User: One residue stands out where this nanobody meets its target, a TIL domain-containing protein from Myxococcota: an aspartate whose negative charge draws several binder side chains at once. These are the two chains, each numbered sequentially from its first residue.
Target: MSTSGVIASWITGLSLGLVLAAPACERPATIELGGACTDNAQCKSPADTCMQVAGKQRCTMACAKDRPCPSGYACPVTDPARRDVGSCLVASDVGPDVLRAY
Starting nanobody: QVQLVESGGGLVQAGGSLRLSCAASGIDLDLSKVAWYRQDPGKQRALVARIYVFSSTEYDDSVKGRFTISRDNAKNTVHLQMNSLKPEDTAVYYCNARVMWSGEEYWGQGTQVTVSS

Here is the predicted structure of the unmutated complex.
Amino acid sequence: MSTSGVIASWITGLSLGLVLAAPACERPATIELGGACTDNAQCKSPADTCMQVAGKQRCTMACAKDRPCPSGYACPVTDPARRDVGSCLVASDVGPDVLRAY
Amino acid sequence: QVQLVESGGGLVQAGGSLRLSCAASGIDLDLSKVAWYRQDPGKQRALVARIYVFSSTEYDDSVKGRFTISRDNAKNTVHLQMNSLKPEDTAVYYCNARVMWSGEEYWGQGTQVTVSS
Repeated sequence: MSTSGVIASWITGLSLGLVLAAPACERPATIELGGACTDNAQCKSPADTCMQVAGKQRCTMACAKDRPCPSGYACPVTDPARRDVGSCLVASDVGPDVLRAY
Repeated sequence: QVQLVESGGGLVQAGGSLRLSCAASGIDLDLSKVAWYRQDPGKQRALVARIYVFSSTEYDDSVKGRFTISRDNAKNTVHLQMNSLKPEDTAVYYCNARVMWSGEEYWGQGTQVTVSS
């Protein structure tokens, strides 16, 4: 976490003054694979995506044809409206009939 | 502390029905591969039914069409509906859960099912 002071914004109003735009505090990504989340920035690489898995928002490895899972993993679809994207799970946990993104 | 607690076992006459429940605390069963196993005296536990994380299912041939495994995610519970029970279904039934991603595996204490002829 870092914080820069924000001194009154003058740039878009043509005001003369020092604007110290605080950079968005880059909160450390601390939530590991499977942890509950609200946005991607919370998720620790490589599980850097906060998406719905089994009806709950979790940090996971998102996958698609152009971003496949590592060997030993399958890419089950987690949102039936998004059939081209899934979440990497160990292949033996997925079951034989599950729709896969690729 | 993770716990799996089975319930719903008991004594029933042949042709009857029972509904087993596996309630979990400390883990989310909707993020788990969950199975029911049975154990006969002196034997290894044998798979009866399994439900995968995305709800596809698998059954031992001897129970297909009679047993149904299902999830109740609102109650963090998995059920085994056992219909058309036969004396050979008599066993201790155990709930097993393997948590997605972590791979941790848990067992319940077991519940006795006894089917009288």
What does the starting design do around that aspartate?

Advisor: The aspartate is target D93. Binder K33 in CDR1 and R98 in CDR3 both form salt bridges with it, and K33 also hydrogen-bonds to the backbone of target S92. Y52 in CDR2 lies against D93 and its neighbours V94, G95 and P96. Further out is a greasy patch, where binder F54, M100 and W101 cover target residues such as V53 and L89. At the other edge, binder D28 and D30 pair with the basic target residues K56 and R58, and binder L31 rests on R58. None of this is measured: the structures are computed, and each swap's effect is inferred from how a structure prediction model scores the interface.

User: Take Y52 first, the CDR2 ring beside D93. What does Y52H do?

Advisor: The design with Y52H is predicted to bind worse, so the starting design remains the best so far. Y52 covers target D93, V94, G95 and P96, while H52 isn't placed confidently enough to read any contacts. A likely reason is that histidine's smaller, more polar ring covers this stretch less well than tyrosine's.

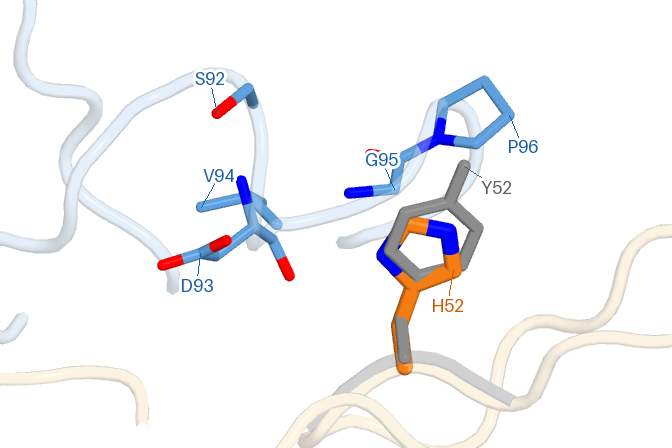
Y52H laid onto the earlier design's pose, near target S92, D93, V94, G95 and P96, with the old side chain gray, the new one orange and the target blue. Dashes in these pictures mark polar contacts in a single prediction; only those that persist from model to model count as bonds in the text.

User: Now two swaps together, D30G in CDR1 and R98Q in CDR3. Each replaces a charged residue that has a salt bridge.

Advisor: Predicted binding is weaker for this pair, and the starting design stays in front. D30 had paired with target K56 and R98 with target D93. Neither G30 nor Q98 is positioned with confidence, but neither carries a charge, so both salt bridges must go. That loss probably matters, though the pair can't show which swap costs more.

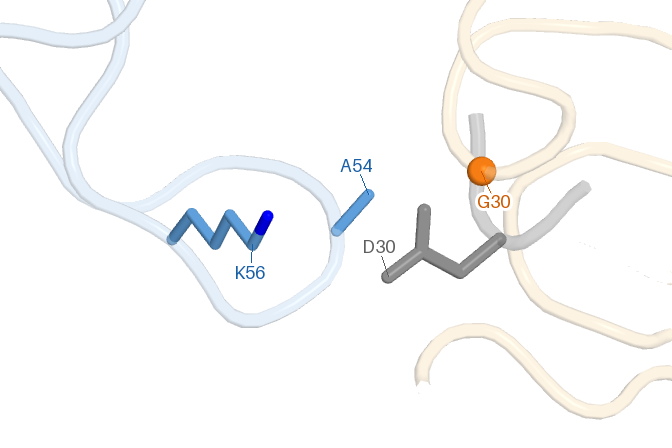
D30G in CDR1, with target A54 and K56.

User: And K33R, which keeps the positive charge next to D93?

Advisor: This one ranks higher than the starting design and becomes the best design so far. R33 retains both the hydrogen bond to the backbone of target S92 and the salt bridge with D93, and it now also lies against D93. Nearby, binder V53 gains a backbone-to-backbone hydrogen bond with D93 and touches it, while Y52 reaches S92. Arginine's larger charged group may simply offer D93 more to hold.

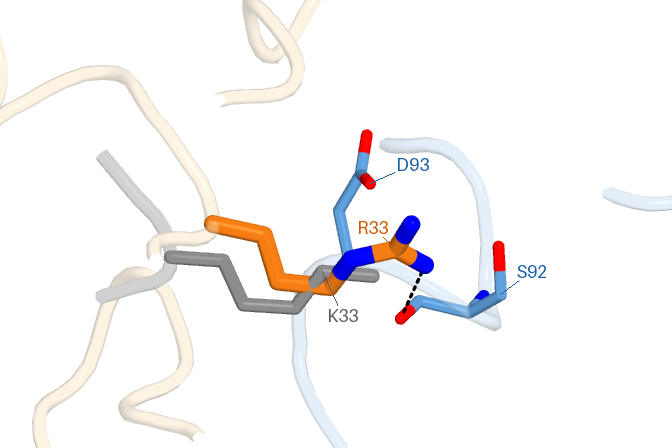
K33R in CDR1, with target S92 and D93.

User: That brings binder V53 into play. What about V53K, a positive charge in CDR2 close to D93?

Advisor: Predicted binding is far weaker, so the K33R design is kept. V53 is a small, nonpolar residue that touches target D93 and bonds to it backbone to backbone. K53 has no reliable position in the model. Charge alone would have favored lysine here, so the contacts don't explain the result; a long, flexible side chain may suit this spot poorly.

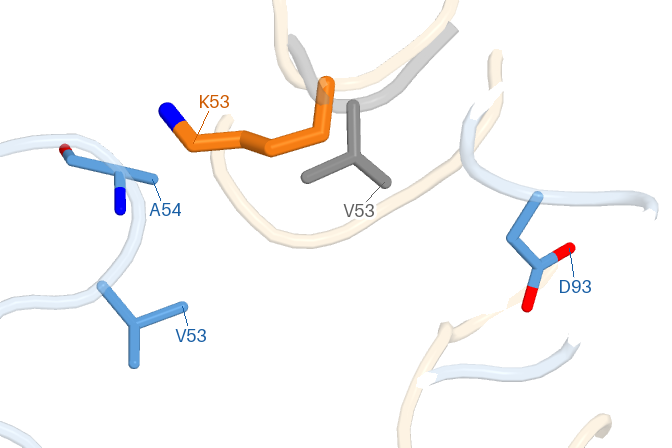
V53K laid onto the earlier design's pose, near target V53, A54 and D93.

User: Next, two aromatic swaps at once: Y52F in CDR2 and W101F in CDR3.

Advisor: Together they give a design that is predicted to bind better, and it is carried forward as the best so far. The contacts hardly move: F52 still covers target S92, D93, V94 and G95, and F101 still covers L33, G34, V53 and L89. Both positions keep an aromatic ring, which may be why the contacts survive, but nothing in them accounts for the gain. Nor can it be credited to either swap alone.

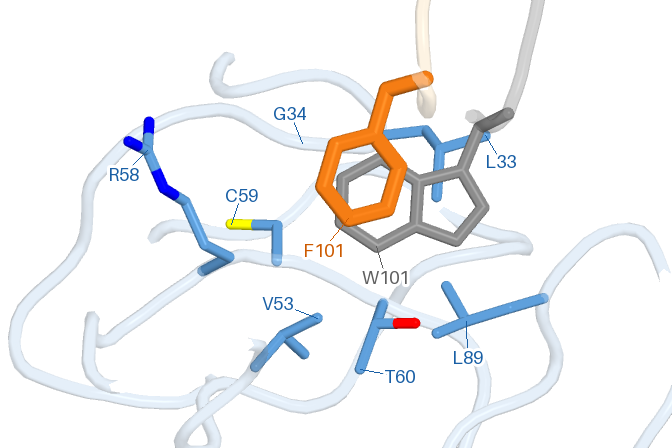
W101F in CDR3, with target L33, G34, V53, R58, C59, T60 and L89.

User: F54 sits in CDR2 over the greasy patch. What happens with F54L?

Advisor: The design ranks higher again, and F54L joins the best design so far. F54 touched target A54, P76, L89, V94 and V98. L54 keeps most of those, giving up L89 and picking up T78, while binder S56 gains a hydrogen bond to the backbone of V94. Leucine is smaller but still nonpolar, so it plausibly suits this patch without needing a ring.

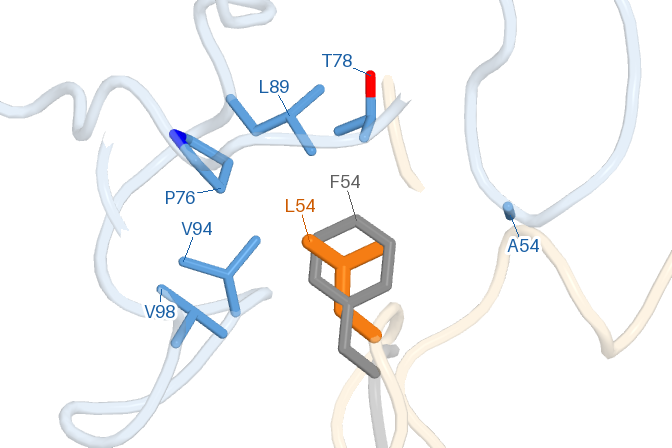
F54L in CDR2, with target A54, P76, T78, L89, V94 and V98.

User: Back to position 33. What does R33F do, trading the charge for a ring?

Advisor: It is predicted to bind far worse, and the best design so far keeps R33. That arginine holds the backbone of target S92 and forms a salt bridge with D93. F33 has no dependable placement, but phenylalanine can offer neither a charge nor a side-chain hydrogen bond. Losing both beside an acidic residue is the likely cost.

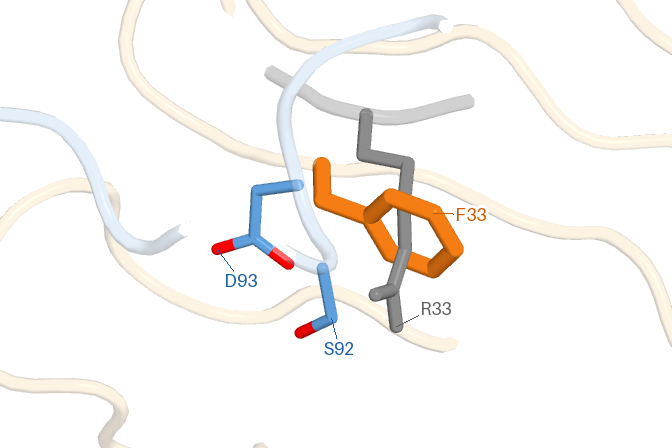
R33F in CDR1, with target S92 and D93.

User: And F52L, another ring swapped for leucine, this time beside D93?

Advisor: Predicted binding drops steeply, so F52 stays. The ring reached target S92, D93, V94 and G95, whereas L52 touches only D93 and V94. Its neighbours suffer too: R33 loses its hydrogen bond to the S92 backbone, V53 no longer touches D93, and L54 comes away from V94. S56 does gain a hydrogen bond to target D97. Leucine is probably too small to cover what the flat ring covers.

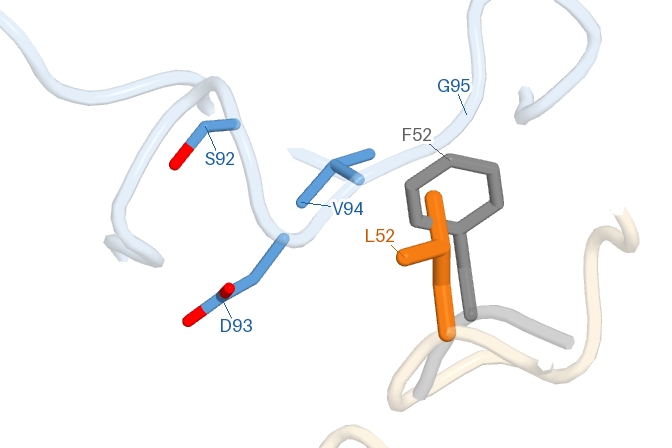
F52L in CDR2, with target S92, D93, V94 and G95.

User: What if F52L comes with L31I in CDR1, where L31 rests on target R58?

Advisor: That double swap also ranks far lower than the best design so far, which is unchanged. I31 keeps R58 and adds target G34, but L52 now touches only D93, and R33 loses both its salt bridge with D93 and its bond to the S92 backbone. New contacts appear in CDR3: R98 hydrogen-bonds to S92, M100 meets L33, and F101 meets Y73. Since F52L is predicted to be very costly by itself, the pair says little about L31I.

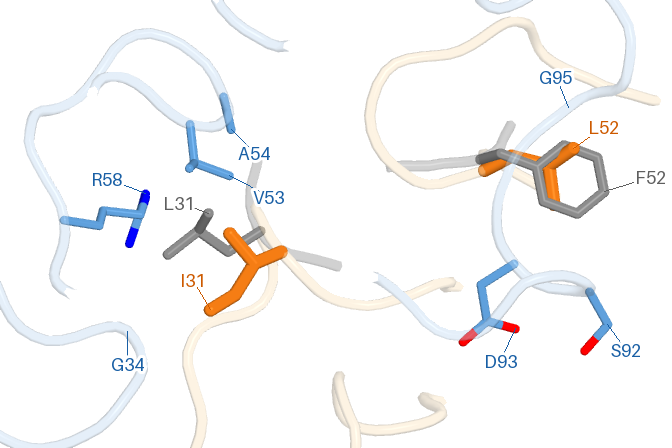
F52L and L31I together, with target G34, V53, A54, R58, S92, D93 and G95.

User: Consider L54S, then, a small polar residue over the greasy patch.

Advisor: The model expects much weaker binding, and L54 is retained. It touched target A54, P76, T78, V94 and V98, all of which S54 gives up for a single hydrogen bond to the backbone of V94. S56 loses its own bond to that same backbone, though F52 gains contact with P96. One polar contact probably can't repay the loss of so much nonpolar cover.

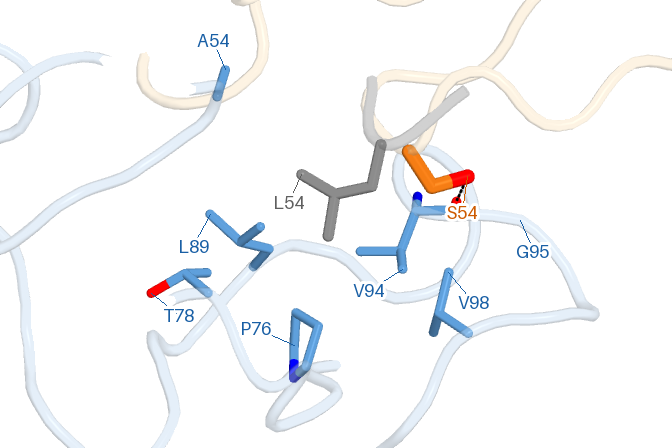
L54S in CDR2, with target A54, P76, T78, L89, V94, G95 and V98.

User: V53K was tried before positions 52, 54 and 101 changed. What does it do in the current best design?

Advisor: It is again predicted to bind far worse, so V53 remains. As before, valine's contact and backbone-to-backbone bond with target D93 are there to be read in the current best, while K53 can't be placed reliably. The contacts still give no clear cause, but the penalty doesn't depend on the older residues at those three positions.

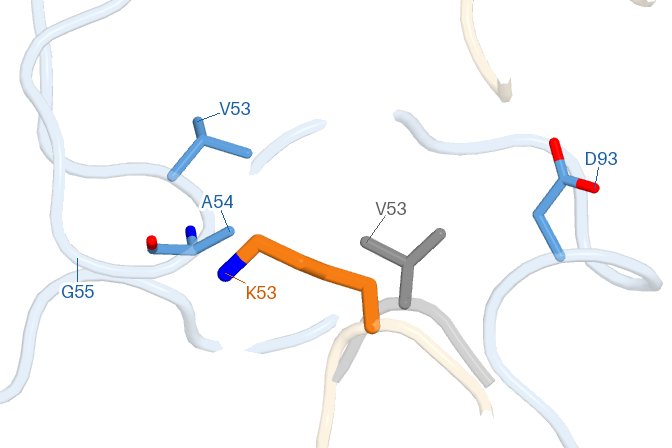
V53K laid onto the earlier design's pose, near target V53, A54, G55 and D93.

User: Over in CDR3, M100 touches target L89. How does M100L fare?

Advisor: Predicted binding is about level with the best design so far, which is left as it was. L100 still touches L89 and also reaches D93. Both side chains are nonpolar and similar in size, which fits the lack of any real change.

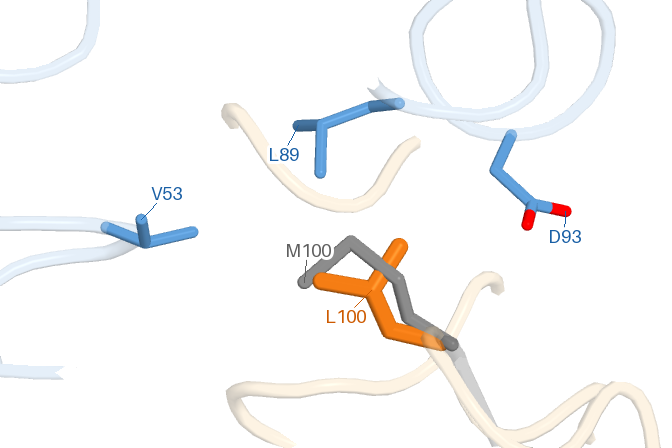
M100L in CDR3, with target V53, L89 and D93.

User: Position 33 once more: R33Y gives a ring that also has a polar group.

Advisor: This design ranks far lower, and R33 holds its place. Y33 does lie against target D93, but the salt bridge and the hydrogen bond to the S92 backbone are both gone. L54 and S56 also lose their contacts with V94, while F101 gains a backbone hydrogen bond to Y73. Touching D93 doesn't seem to be enough; a positive charge is probably what counts.

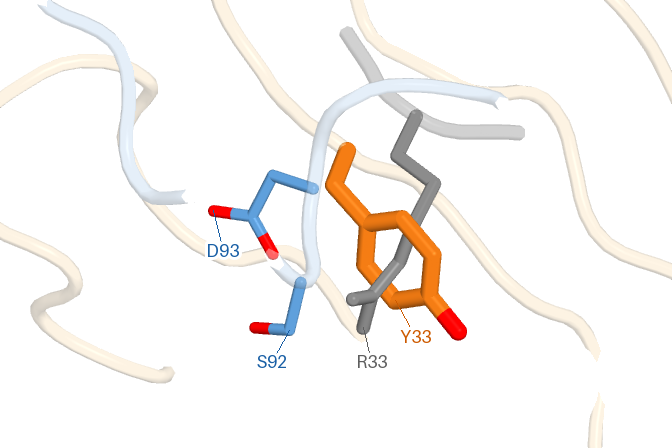
R33Y in CDR1, with target S92 and D93.

User: F101 in CDR3 covers target L33, G34 and L89. What about F101E, an acidic residue in its place?

Advisor: Predicted binding is practically unchanged, so the best design so far keeps F101. E101 gives up almost everything, with only a slight touch on L33 left, while binder L31 picks up G34. The contacts alone would suggest a penalty, and they don't explain why none appears. The ring's contacts may simply be worth little here.

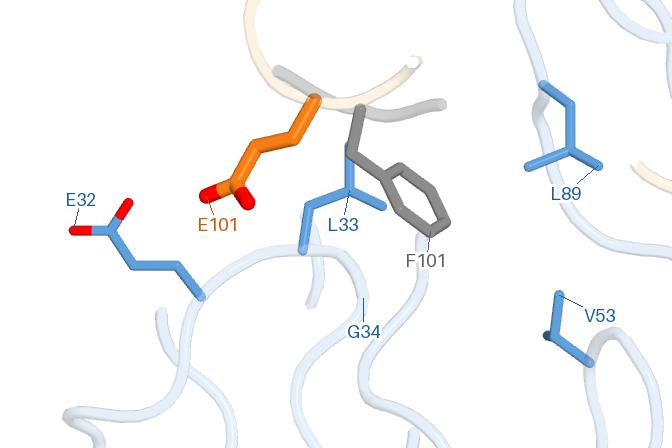
F101E in CDR3, with target E32, L33, G34, V53 and L89.

User: And D30L in CDR1, which removes the acid facing target K56?

Advisor: It comes out roughly equal to the best design so far, and D30 is kept. The salt bridge with K56 disappears, and L30 rests on target A54 instead. Perhaps the new nonpolar contact makes up for the lost charge pair, or perhaps that pair contributes little; the prediction can't separate the two.

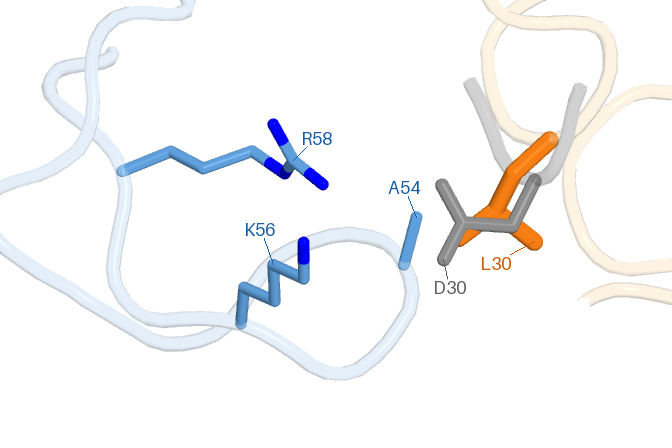
D30L in CDR1, with target A54, K56 and R58.

User: Position 52 again, with F52V, smaller still.

Advisor: Predicted binding is far weaker, and F52 stays in the best design so far. The ring covers target S92, D93, V94 and G95, but V52 has no trustworthy position from which to read contacts. Valine is nonpolar, as phenylalanine is, so lost size and lost aromatic character are the likelier causes.

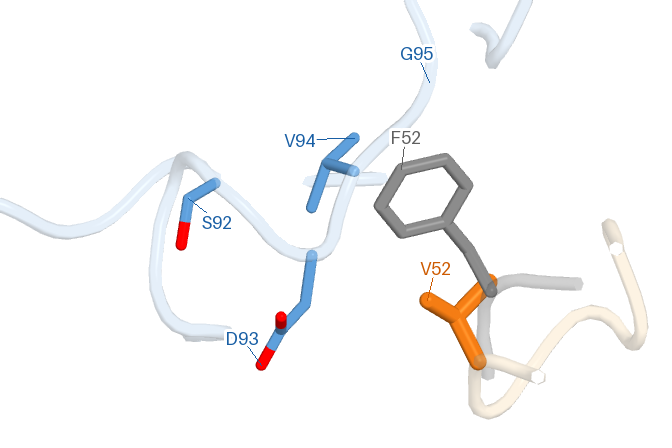
F52V in CDR2, with target S92, D93, V94 and G95.

User: What does M100E do, given that it brings a negative charge into CDR3 near D93?

Advisor: The design is predicted to bind better and becomes the new best. M100 touched only target L89. E100 keeps that contact, adds V90 and D93, and hydrogen-bonds to the backbone of V90. There are costs: its charge sits close to D93's like charge, and S56 loses its bond to the V94 backbone. The new hydrogen bond may outweigh them.

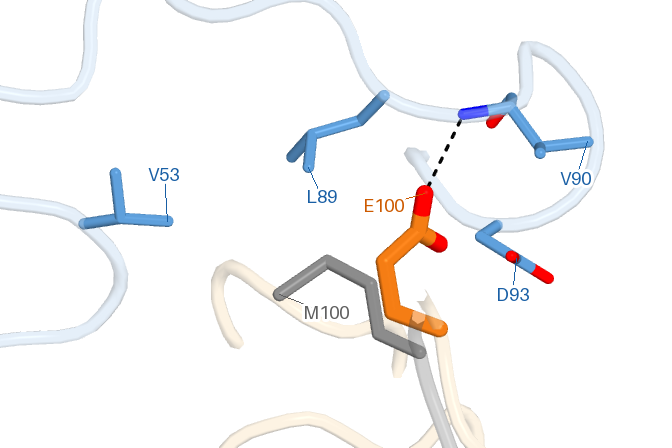
M100E in CDR3, with target V53, L89, V90 and D93.

User: Which design is the best overall, and what has changed in it?

Advisor: The overall best is the M100E design, which carries K33R, Y52F, F54L, M100E and W101F. It is predicted to bind far better than the starting design, and the model is confident in its interface, though whether it really binds is unknown.
Final nanobody: QVQLVESGGGLVQAGGSLRLSCAASGIDLDLSRVAWYRQDPGKQRALVARIFVLSSTEYDDSVKGRFTISRDNAKNTVHLQMNSLKPEDTAVYYCNARVEFSGEEYWGQGTQVTVSS

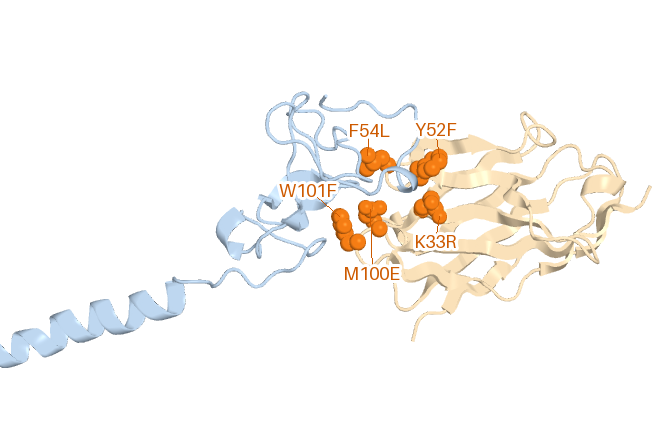
The whole final complex, with the target pale blue, the binder pale orange and the side chains that differ from the start shown as orange spheres.

User: So what does this target want from a binder?

Advisor: Above all, the predictions favor a positive charge at binder position 33, facing target D93 and the S92 backbone. Arginine ranks above lysine there, and the uncharged rings of F and Y are heavily penalized. Position 52 wants a large aromatic ring along S92 to G95: Y and F both serve, H ranks lower, and L and V far lower. Next to it, position 53 favors compact valine, and lysine should be avoided even with D93 so near.

Position 54 needs a nonpolar side chain over target A54, P76 and V94, with leucine preferred to phenylalanine and serine a poor choice. At position 100, glutamate, which can bond to the V90 backbone, is favored over methionine, and leucine does about as well as methionine.

Other positions look more forgiving or remain unsettled. Position 101 accepts phenylalanine or glutamate about equally, and W101F was only tried alongside Y52F. Position 30 tolerates leucine in place of aspartate. R98 keeps its salt bridge with D93 in the final design and is sensibly left alone, but its only swap came paired with D30G, so its own value is unproven. L31I is just as unclear, having been tried only with F52L.